# Nanobody substitutions against a 4Fe-4S ferredoxin-type protein

The target is a 4Fe-4S ferredoxin-type domain-containing protein from an Anaerolineae bacterium.

Target sequence: MAKRRGLVVNLERCTGCFACEVACKQEHNLPEGEKWIHVETLGPYEVNGELAMDFVPLATDKCDFCKSRVAAGREPFCVETCPTQALALHDEEQILCLLRTGPRIQICKMGD

Starting nanobody, numbered sequentially along the chain: QVQLQESGGGLVQAGGSLRLSCTASGRSLSLYNTGWFRQAPGKDREFVAAINSSGGITDNAGSVKGRFTISRDNAKNTVYLQMNSLKPEDTAVYYCAATFFGLRPRTELWDYWGQGTQVTVSS

Here is the predicted structure of the unmutated complex.
Amino acid sequence: MAKRRGLVVNLERCTGCFACEVACKQEHNLPEGEKWIHVETLGPYEVNGELAMDFVPLATDKCDFCKSRVAAGREPFCVETCPTQALALHDEEQILCLLRTGPRIQICKMGD
Amino acid sequence: QVQLQESGGGLVQAGGSLRLSCTASGRSLSLYNTGWFRQAPGKDREFVAAINSSGGITDNAGSVKGRFTISRDNAKNTVYLQMNSLKPEDTAVYYCAATFFGLRPRTELWDYWGQGTQVTVSS
Repeated sequence: MAKRRGLVVNLERCTGCFACEVACKQEHNLPEGEKWIHVETLGPYEVNGELAMDFVPLATDKCDFCKSRVAAGREPFCVETCPTQALALHDEEQILCLLRTGPRIQICKMGD
Repeated sequence: QVQLQESGGGLVQAGGSLRLSCTASGRSLSLYNTGWFRQAPGKDREFVAAINSSGGITDNAGSVKGRFTISRDNAKNTVYLQMNSLKPEDTAVYYCAATFFGLRPRTELWDYWGQGTQVTVSS
């Protein structure tokens, strides 16, 4: 089984609500202005004659995939809190399979 | 891509037990979170239980908590729903579903679905 893990986002589901930023701040008791995950806004651009925007959560090098939470049998808090379930923490095999489903999957951070 | 097939449904008396199976082909179920939903005639499809890809996290609807147990056997590429203390109100078509993302009880968040298996609980 692959041991390397990554946080991934389904761009079709992410609404840019910033719940992941808030959850990460609460879980790690982050000081004001510090983010271990940040939502980037992409667009607007045109798709099939309609305007669209994407929101991409991107994790910094300080993100540890909520290792304490995961060791306790829970998911990262950004994953758990996401109202549209746009985020997941997966191993390499899962990520490779998921990337083959289409171009609307992005890696937020790969671990070592 | 993943194809899901439910089995193990049937007719059972109230108070009885059944075990449903969801077997996958095309892909390993170990890659997916898997859930069970059910739909009684004239009602919307409702969440029953879910298990994440590793099996370490489960969730159950309140109406079945303590009576139904979801589990997985990745060697058999199968997820189970053990249904105990069955009641007539458990009568429904039971559906297996899979997703890479989350365990929430909203049907639109589950990407792959089986055809369903009928469970009928007689009084």

All structures and binding outcomes here are computed predictions, not measurements.

## Design 1

Are S30D and L103P predicted to weaken or strengthen binding relative to the template (the best design so far, initially the starting nanobody)? They weaken it greatly.

In the template, Ser30 in CDR1 grazes target Gln94, and the backbone of Leu103 in CDR3 hydrogen-bonds to target Gln85. The variant cannot be placed reliably on the target. Proline lacks a backbone NH and restricts loop shape, which may matter, but the new aspartate could also be responsible.

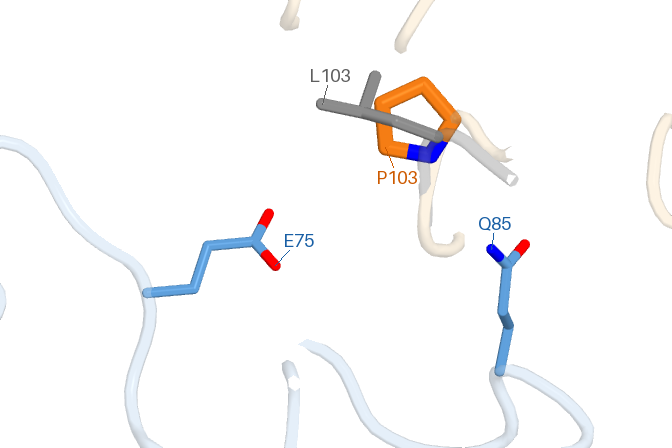
L103P near target Glu75 and Gln85, with the old side chain gray, the new one orange and target residues blue. Only one of the repeated predictions is pictured each time, with dashes for its possible hydrogen bonds; the text counts only contacts that most of the models share.

## Design 2

Might the variant with R27S and F101W be expected to bind more poorly? No; it should bind better, and it becomes the template.

Phe101 in CDR3 lies against target Val8 to Asn10, Gln85 to Ala88, Leu98 and Ile105. Tryptophan keeps these contacts and packs against target Arg13 in place of a backbone hydrogen bond to it. In CDR1, Ser27 gives up most of arginine's contact with target Cys97 but removes a positive charge near target Arg100. Fuller packing, less repulsion or both could explain the gain.

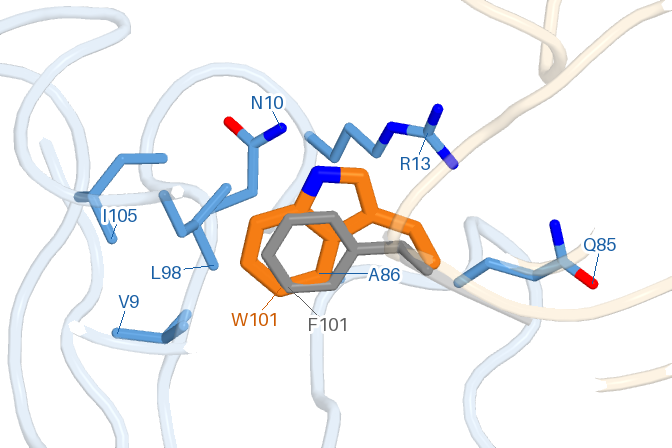
F101W among target Val9, Asn10, Arg13, Gln85, Ala86, Leu98 and Ile105.

## Design 3

Does the variant with S53G and T99S retain less predicted affinity than the template? Yes, far less.

Ser53 in CDR2 hydrogen-bonds to target Gln94, while Thr99 in CDR3 only brushes target Arg13. Neither replacement keeps a stable contact, and CDR3 loses hydrogen bonds to target Gln85 and Cys82. Removing the hydroxyl at 53 is a plausible cause, though the pair leaves this unproven.

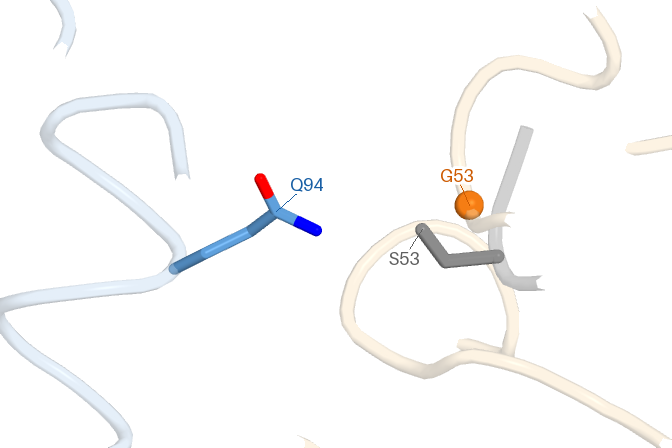
S53G beside target Gln94.

## Design 4

Relative to the template, is the L103T variant modelled as a tighter or a looser binder? Tighter, so it is carried forward.

Like leucine, threonine at 103 hydrogen-bonds to target Gln85 through its backbone. Neighboring binder Arg104 gains a hydrogen bond to the backbone of target Pro83. The smaller, polar side chain may help CDR3 settle, since it adds no contact of its own.

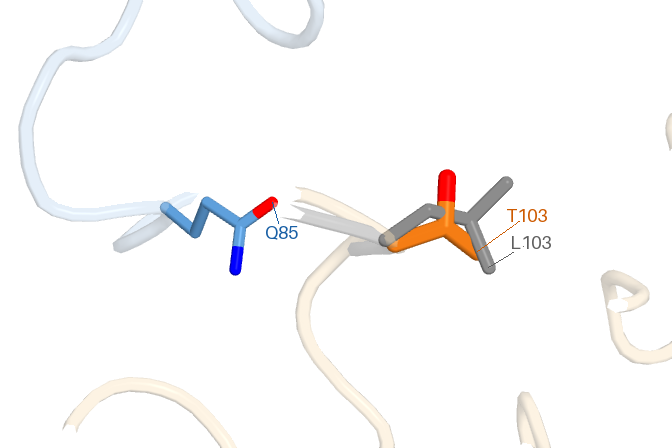
L103T beside target Gln85.

## Design 5

Do I57G and L109Y cost us anything in predicted binding? Yes, binding drops.

Glycine at 57 in CDR2 loses isoleucine's faint contacts with target Gly73 and Glu75. In CDR3, Tyr109 keeps leucine's contacts with target Arg13 and Gln85, adds packing against target Thr84 and hydrogen-bonds to the backbone of target Pro83. Binder Trp101 loses its backbone bond to that same Gln85. The added contacts do not deliver a gain, and either substitution could be at fault.

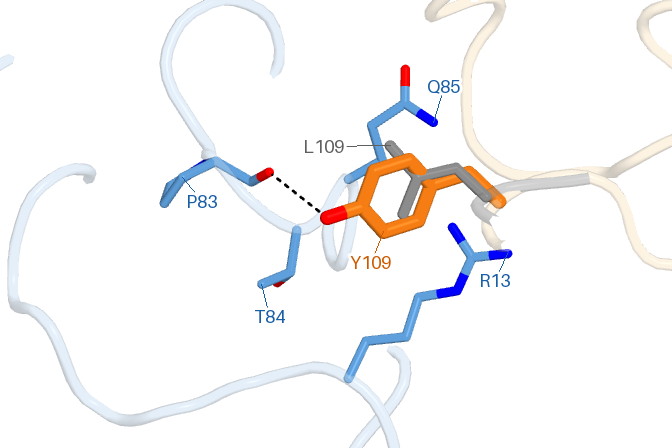
L109Y near target Arg13, Pro83, Thr84 and Gln85.

## Design 6

Do F100Y and R106F weaken or strengthen modelled binding? They weaken it sharply.

Phe100 in CDR3 rests against target His90, Cys97 and Leu98, while binder Arg106 has no lasting target contact. The variant yields no dependable binding geometry. A hydroxyl may fit poorly on this largely nonpolar patch, or the change at 106 may disturb the loop.

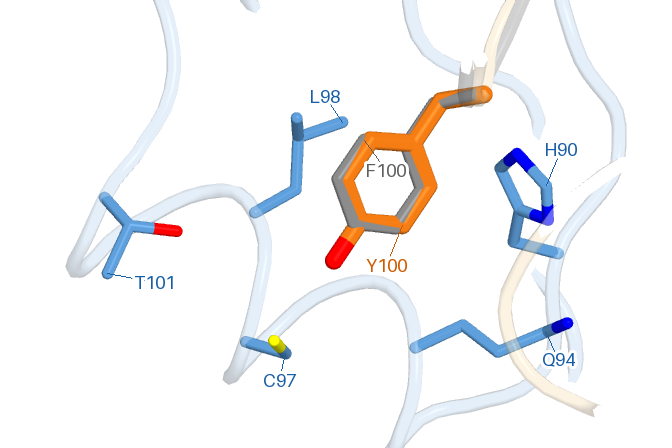
F100Y near target His90, Gln94, Cys97, Leu98 and Thr101.

## Design 7

Might F100L alone be expected to bind more poorly? Yes, poorer binding is expected.

Leucine keeps the backbone hydrogen bond to target His90 and the packing on target Cys97 and Leu98, but packs against target Gln94 instead of His90. Binder Leu31 also loses contact with target Cys97. Phenylalanine's flat, nonpolar ring probably fits this surface better.

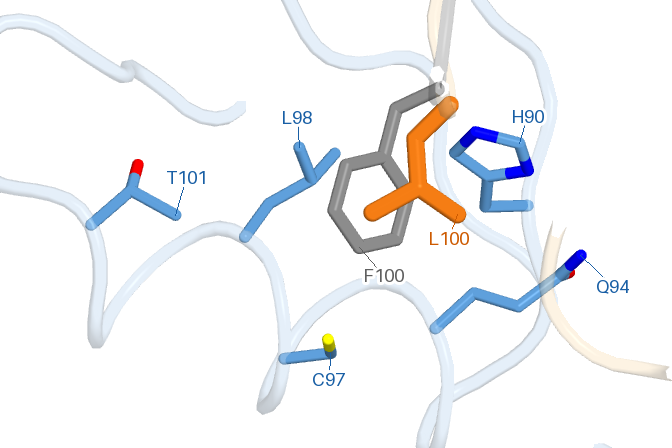
F100L near target His90, Gln94, Cys97, Leu98 and Thr101.

## Design 8

Does the G102S variant retain less computed affinity than the template? Yes, it retains less.

Gly102 in CDR3 only skims target Gln85, whereas serine presses against it. Binder Trp101 and Thr103 lose their backbone hydrogen bonds to that residue, and binder Arg104 loses its bond to target Cys82. The loop may need glycine's small size or backbone freedom here.

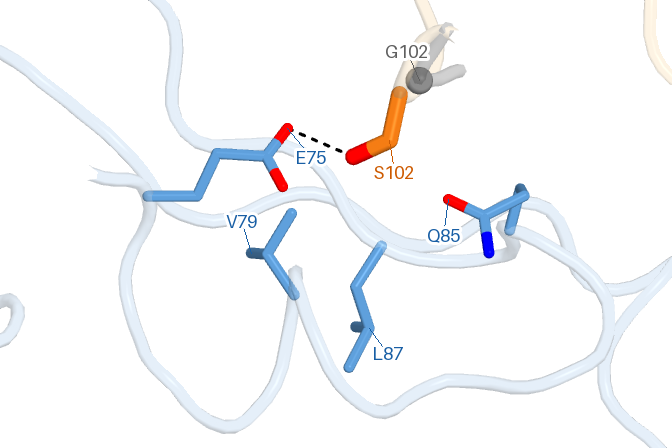
G102S near target Glu75, Val79, Gln85 and Leu87.

## Design 9

Is the R104K variant predicted to be a tighter or a looser binder? Neither; it roughly matches the template, which stays in place.

Arg104 in CDR3 hydrogen-bonds to the backbones of target Glu80, Cys82 and Pro83. Of these, lysine keeps only Glu80, along with the contacts to target Gln85. A long, positive side chain near these carbonyls may be enough.

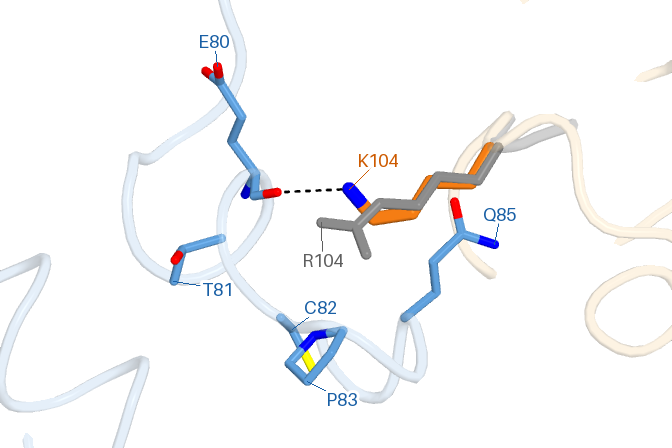
R104K near target Glu80 to Pro83 and Gln85.

## Design 10

Do S53F and T99G cost us anything in modelled binding? Yes, a great deal.

No trustworthy complex emerges. Phenylalanine cannot reproduce the side-chain hydrogen bond of binder Ser53 to target Gln94 and may crowd the site. Glycine at 99, where threonine lightly contacts target Arg13, could also loosen the base of CDR3.

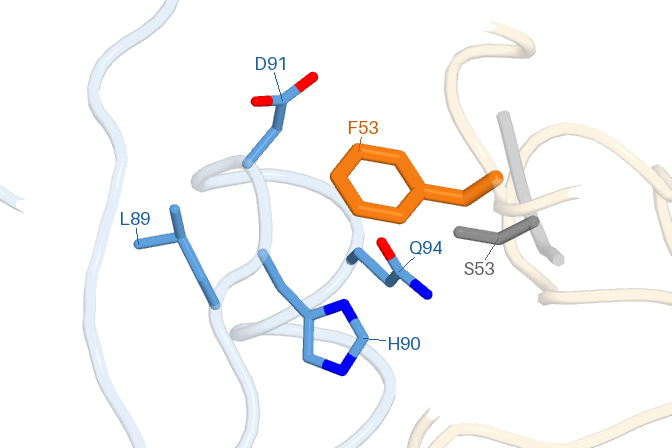
S53F near target Leu89, His90, Asp91 and Gln94.

## Design 11

Are S30M and Y112G predicted to weaken or strengthen binding? They weaken it.

Binder Met30 grazes target Gln94 much as serine does, and Gly112 loses tyrosine's marginal contact with target Thr101. These small changes do not explain the result. The tyrosine may support CDR3 itself, but it is not tested alone.

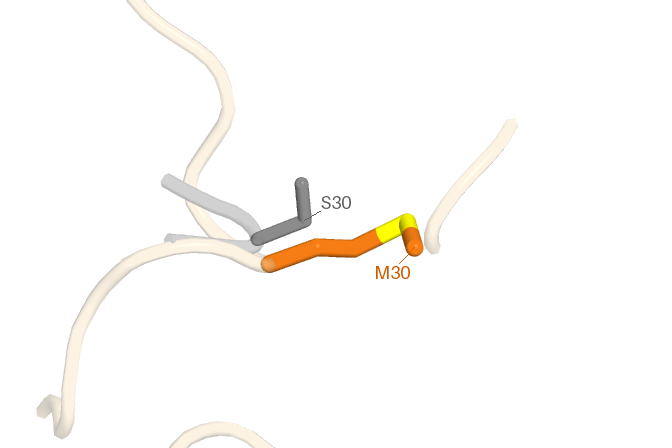
S30M, with no target residue near enough to be drawn.

## Design 12

Might the D111L variant be expected to bind more poorly? Yes, much more poorly.

Asp111 in CDR3 forms a salt bridge with target Arg13. Leucine offers neither a charge nor a side-chain hydrogen bond, and the variant finds no convincing position on the target. This suggests the ion pair helps anchor the loop.

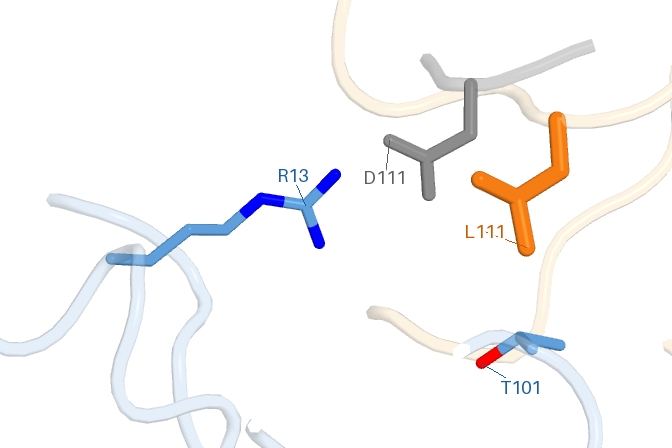
D111L near target Arg13 and Thr101.

## Design 13

Does the variant with Y32W and L109F retain less predicted affinity than the template? No, it holds more, and it becomes the template.

Trp32 in CDR1, like tyrosine, has only slight contact with target Cys97. Binder Phe109 keeps leucine's contacts with target Arg13 and Gln85 and adds packing against target Thr84, while binder Phe100 reaches target Gln94. CDR3 sheds hydrogen bonds to target Gln85 and Pro83, so these are not all essential. Extra packing may compensate, but neither substitution can be credited separately.

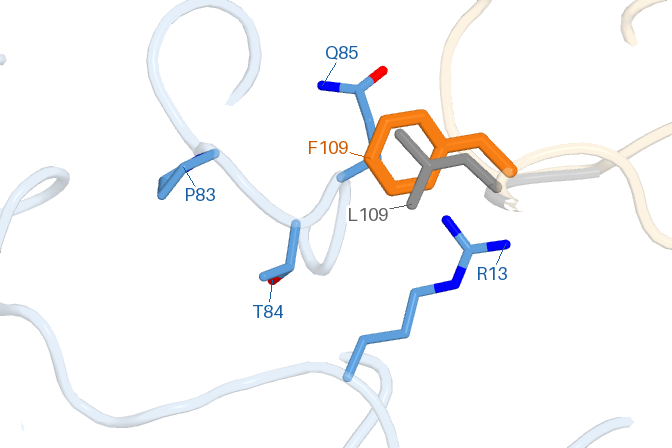
L109F near target Arg13, Pro83, Thr84 and Gln85.

## Design 14

With S53G and R104K, is the nanobody modelled as a tighter or a looser binder? Far looser.

Binder Gly53 loses the hydrogen bond to target Gln94. Binder Lys104 still packs against target Gln85 but lacks arginine's bonds to the backbones of target Glu80 and Cys82. Since R104K alone is neutral on an earlier template, S53G is the likelier cause.

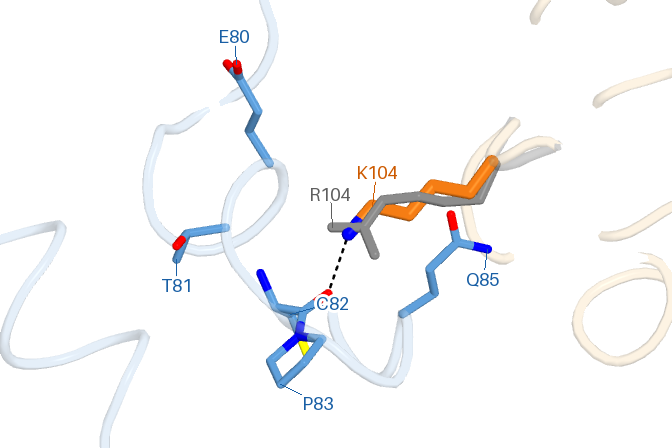
R104K beside target Glu80 to Pro83 and Gln85.

## Design 15

Do S30R and L31R cost us anything in predicted binding? Yes, the loss is large.

Leu31 in CDR1 packs against target Glu93 and Gln94. Arginine there forms salt bridges with target Asp91 and Glu93 but approaches positively charged target Lys3, and binder Arg30 makes no stable contact. Binder Ser53 loses its bond to target Gln94, and binder Phe100 its packing on target Cys97. Disruption along this target helix probably outweighs the new ion pairs.

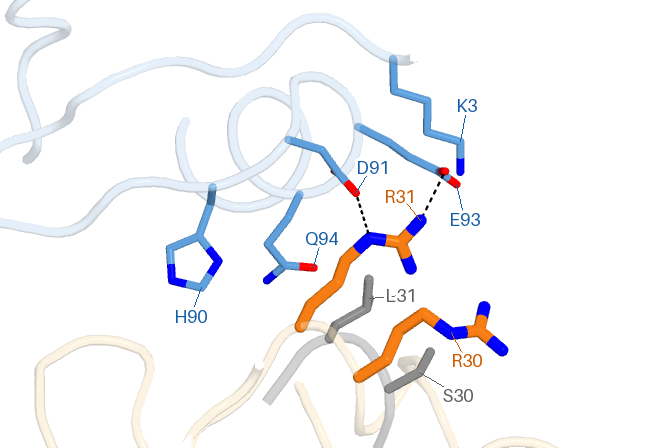
L31R and S30R near target Lys3, His90, Asp91, Glu93 and Gln94.

## Design 16

Does D111N weaken or strengthen predicted binding? It weakens it.

Asparagine resembles aspartate in shape but is uncharged, and the salt bridge to target Arg13 dwindles to a glancing contact. Together with D111L, this points to the negative charge as what matters.

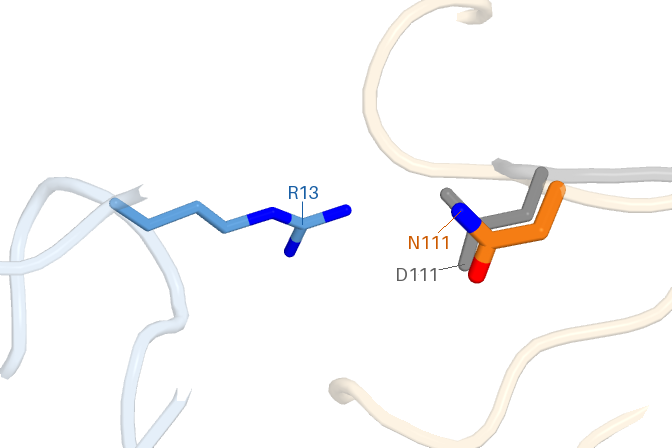
D111N beside target Arg13.

## What the predictions favor

Design 13 is the best overall, carrying R27S, Y32W, F101W, L103T and L109F. Its interface is modelled with confidence, and it is predicted to bind far better than the starting nanobody.

Final sequence: QVQLQESGGGLVQAGGSLRLSCTASGSSLSLWNTGWFRQAPGKDREFVAAINSSGGITDNAGSVKGRFTISRDNAKNTVYLQMNSLKPEDTAVYYCAATFWGTRPRTEFWDYWGQGTQVTVSS

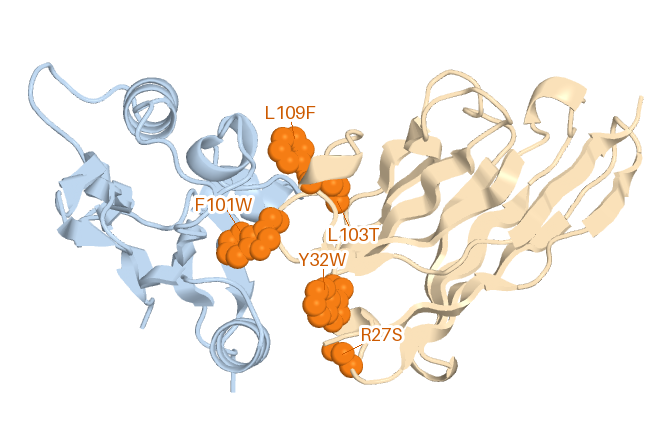
The final complex, with the target pale blue, the binder pale orange and side chains that differ from the start as orange spheres.

The predictions favor an interface carried mainly by CDR3. Binder position 101 suits a large aromatic group in the site bounded by target Val8 to Asn10, Gln85 to Ala88, Leu98 and Ile105. Position 100 prefers phenylalanine to leucine against target His90, Cys97 and Leu98, and position 111 needs a negative charge facing target Arg13. Glycine at 102, threonine at 103 and arginine or lysine at 104 suit the target surface from Glu80 to Gln85.

Evidence from paired substitutions is less certain, but favors binder Ser53 bonding to target Gln94, nonpolar Leu31 against the same helix, and Phe109 over target Thr84 and Gln85.

The predictions argue against neutralizing binder position 111, enlarging 102, removing the hydroxyl at 53 or placing arginines at both 30 and 31. Added hydrogen bonds or salt bridges do not by themselves promise a better design.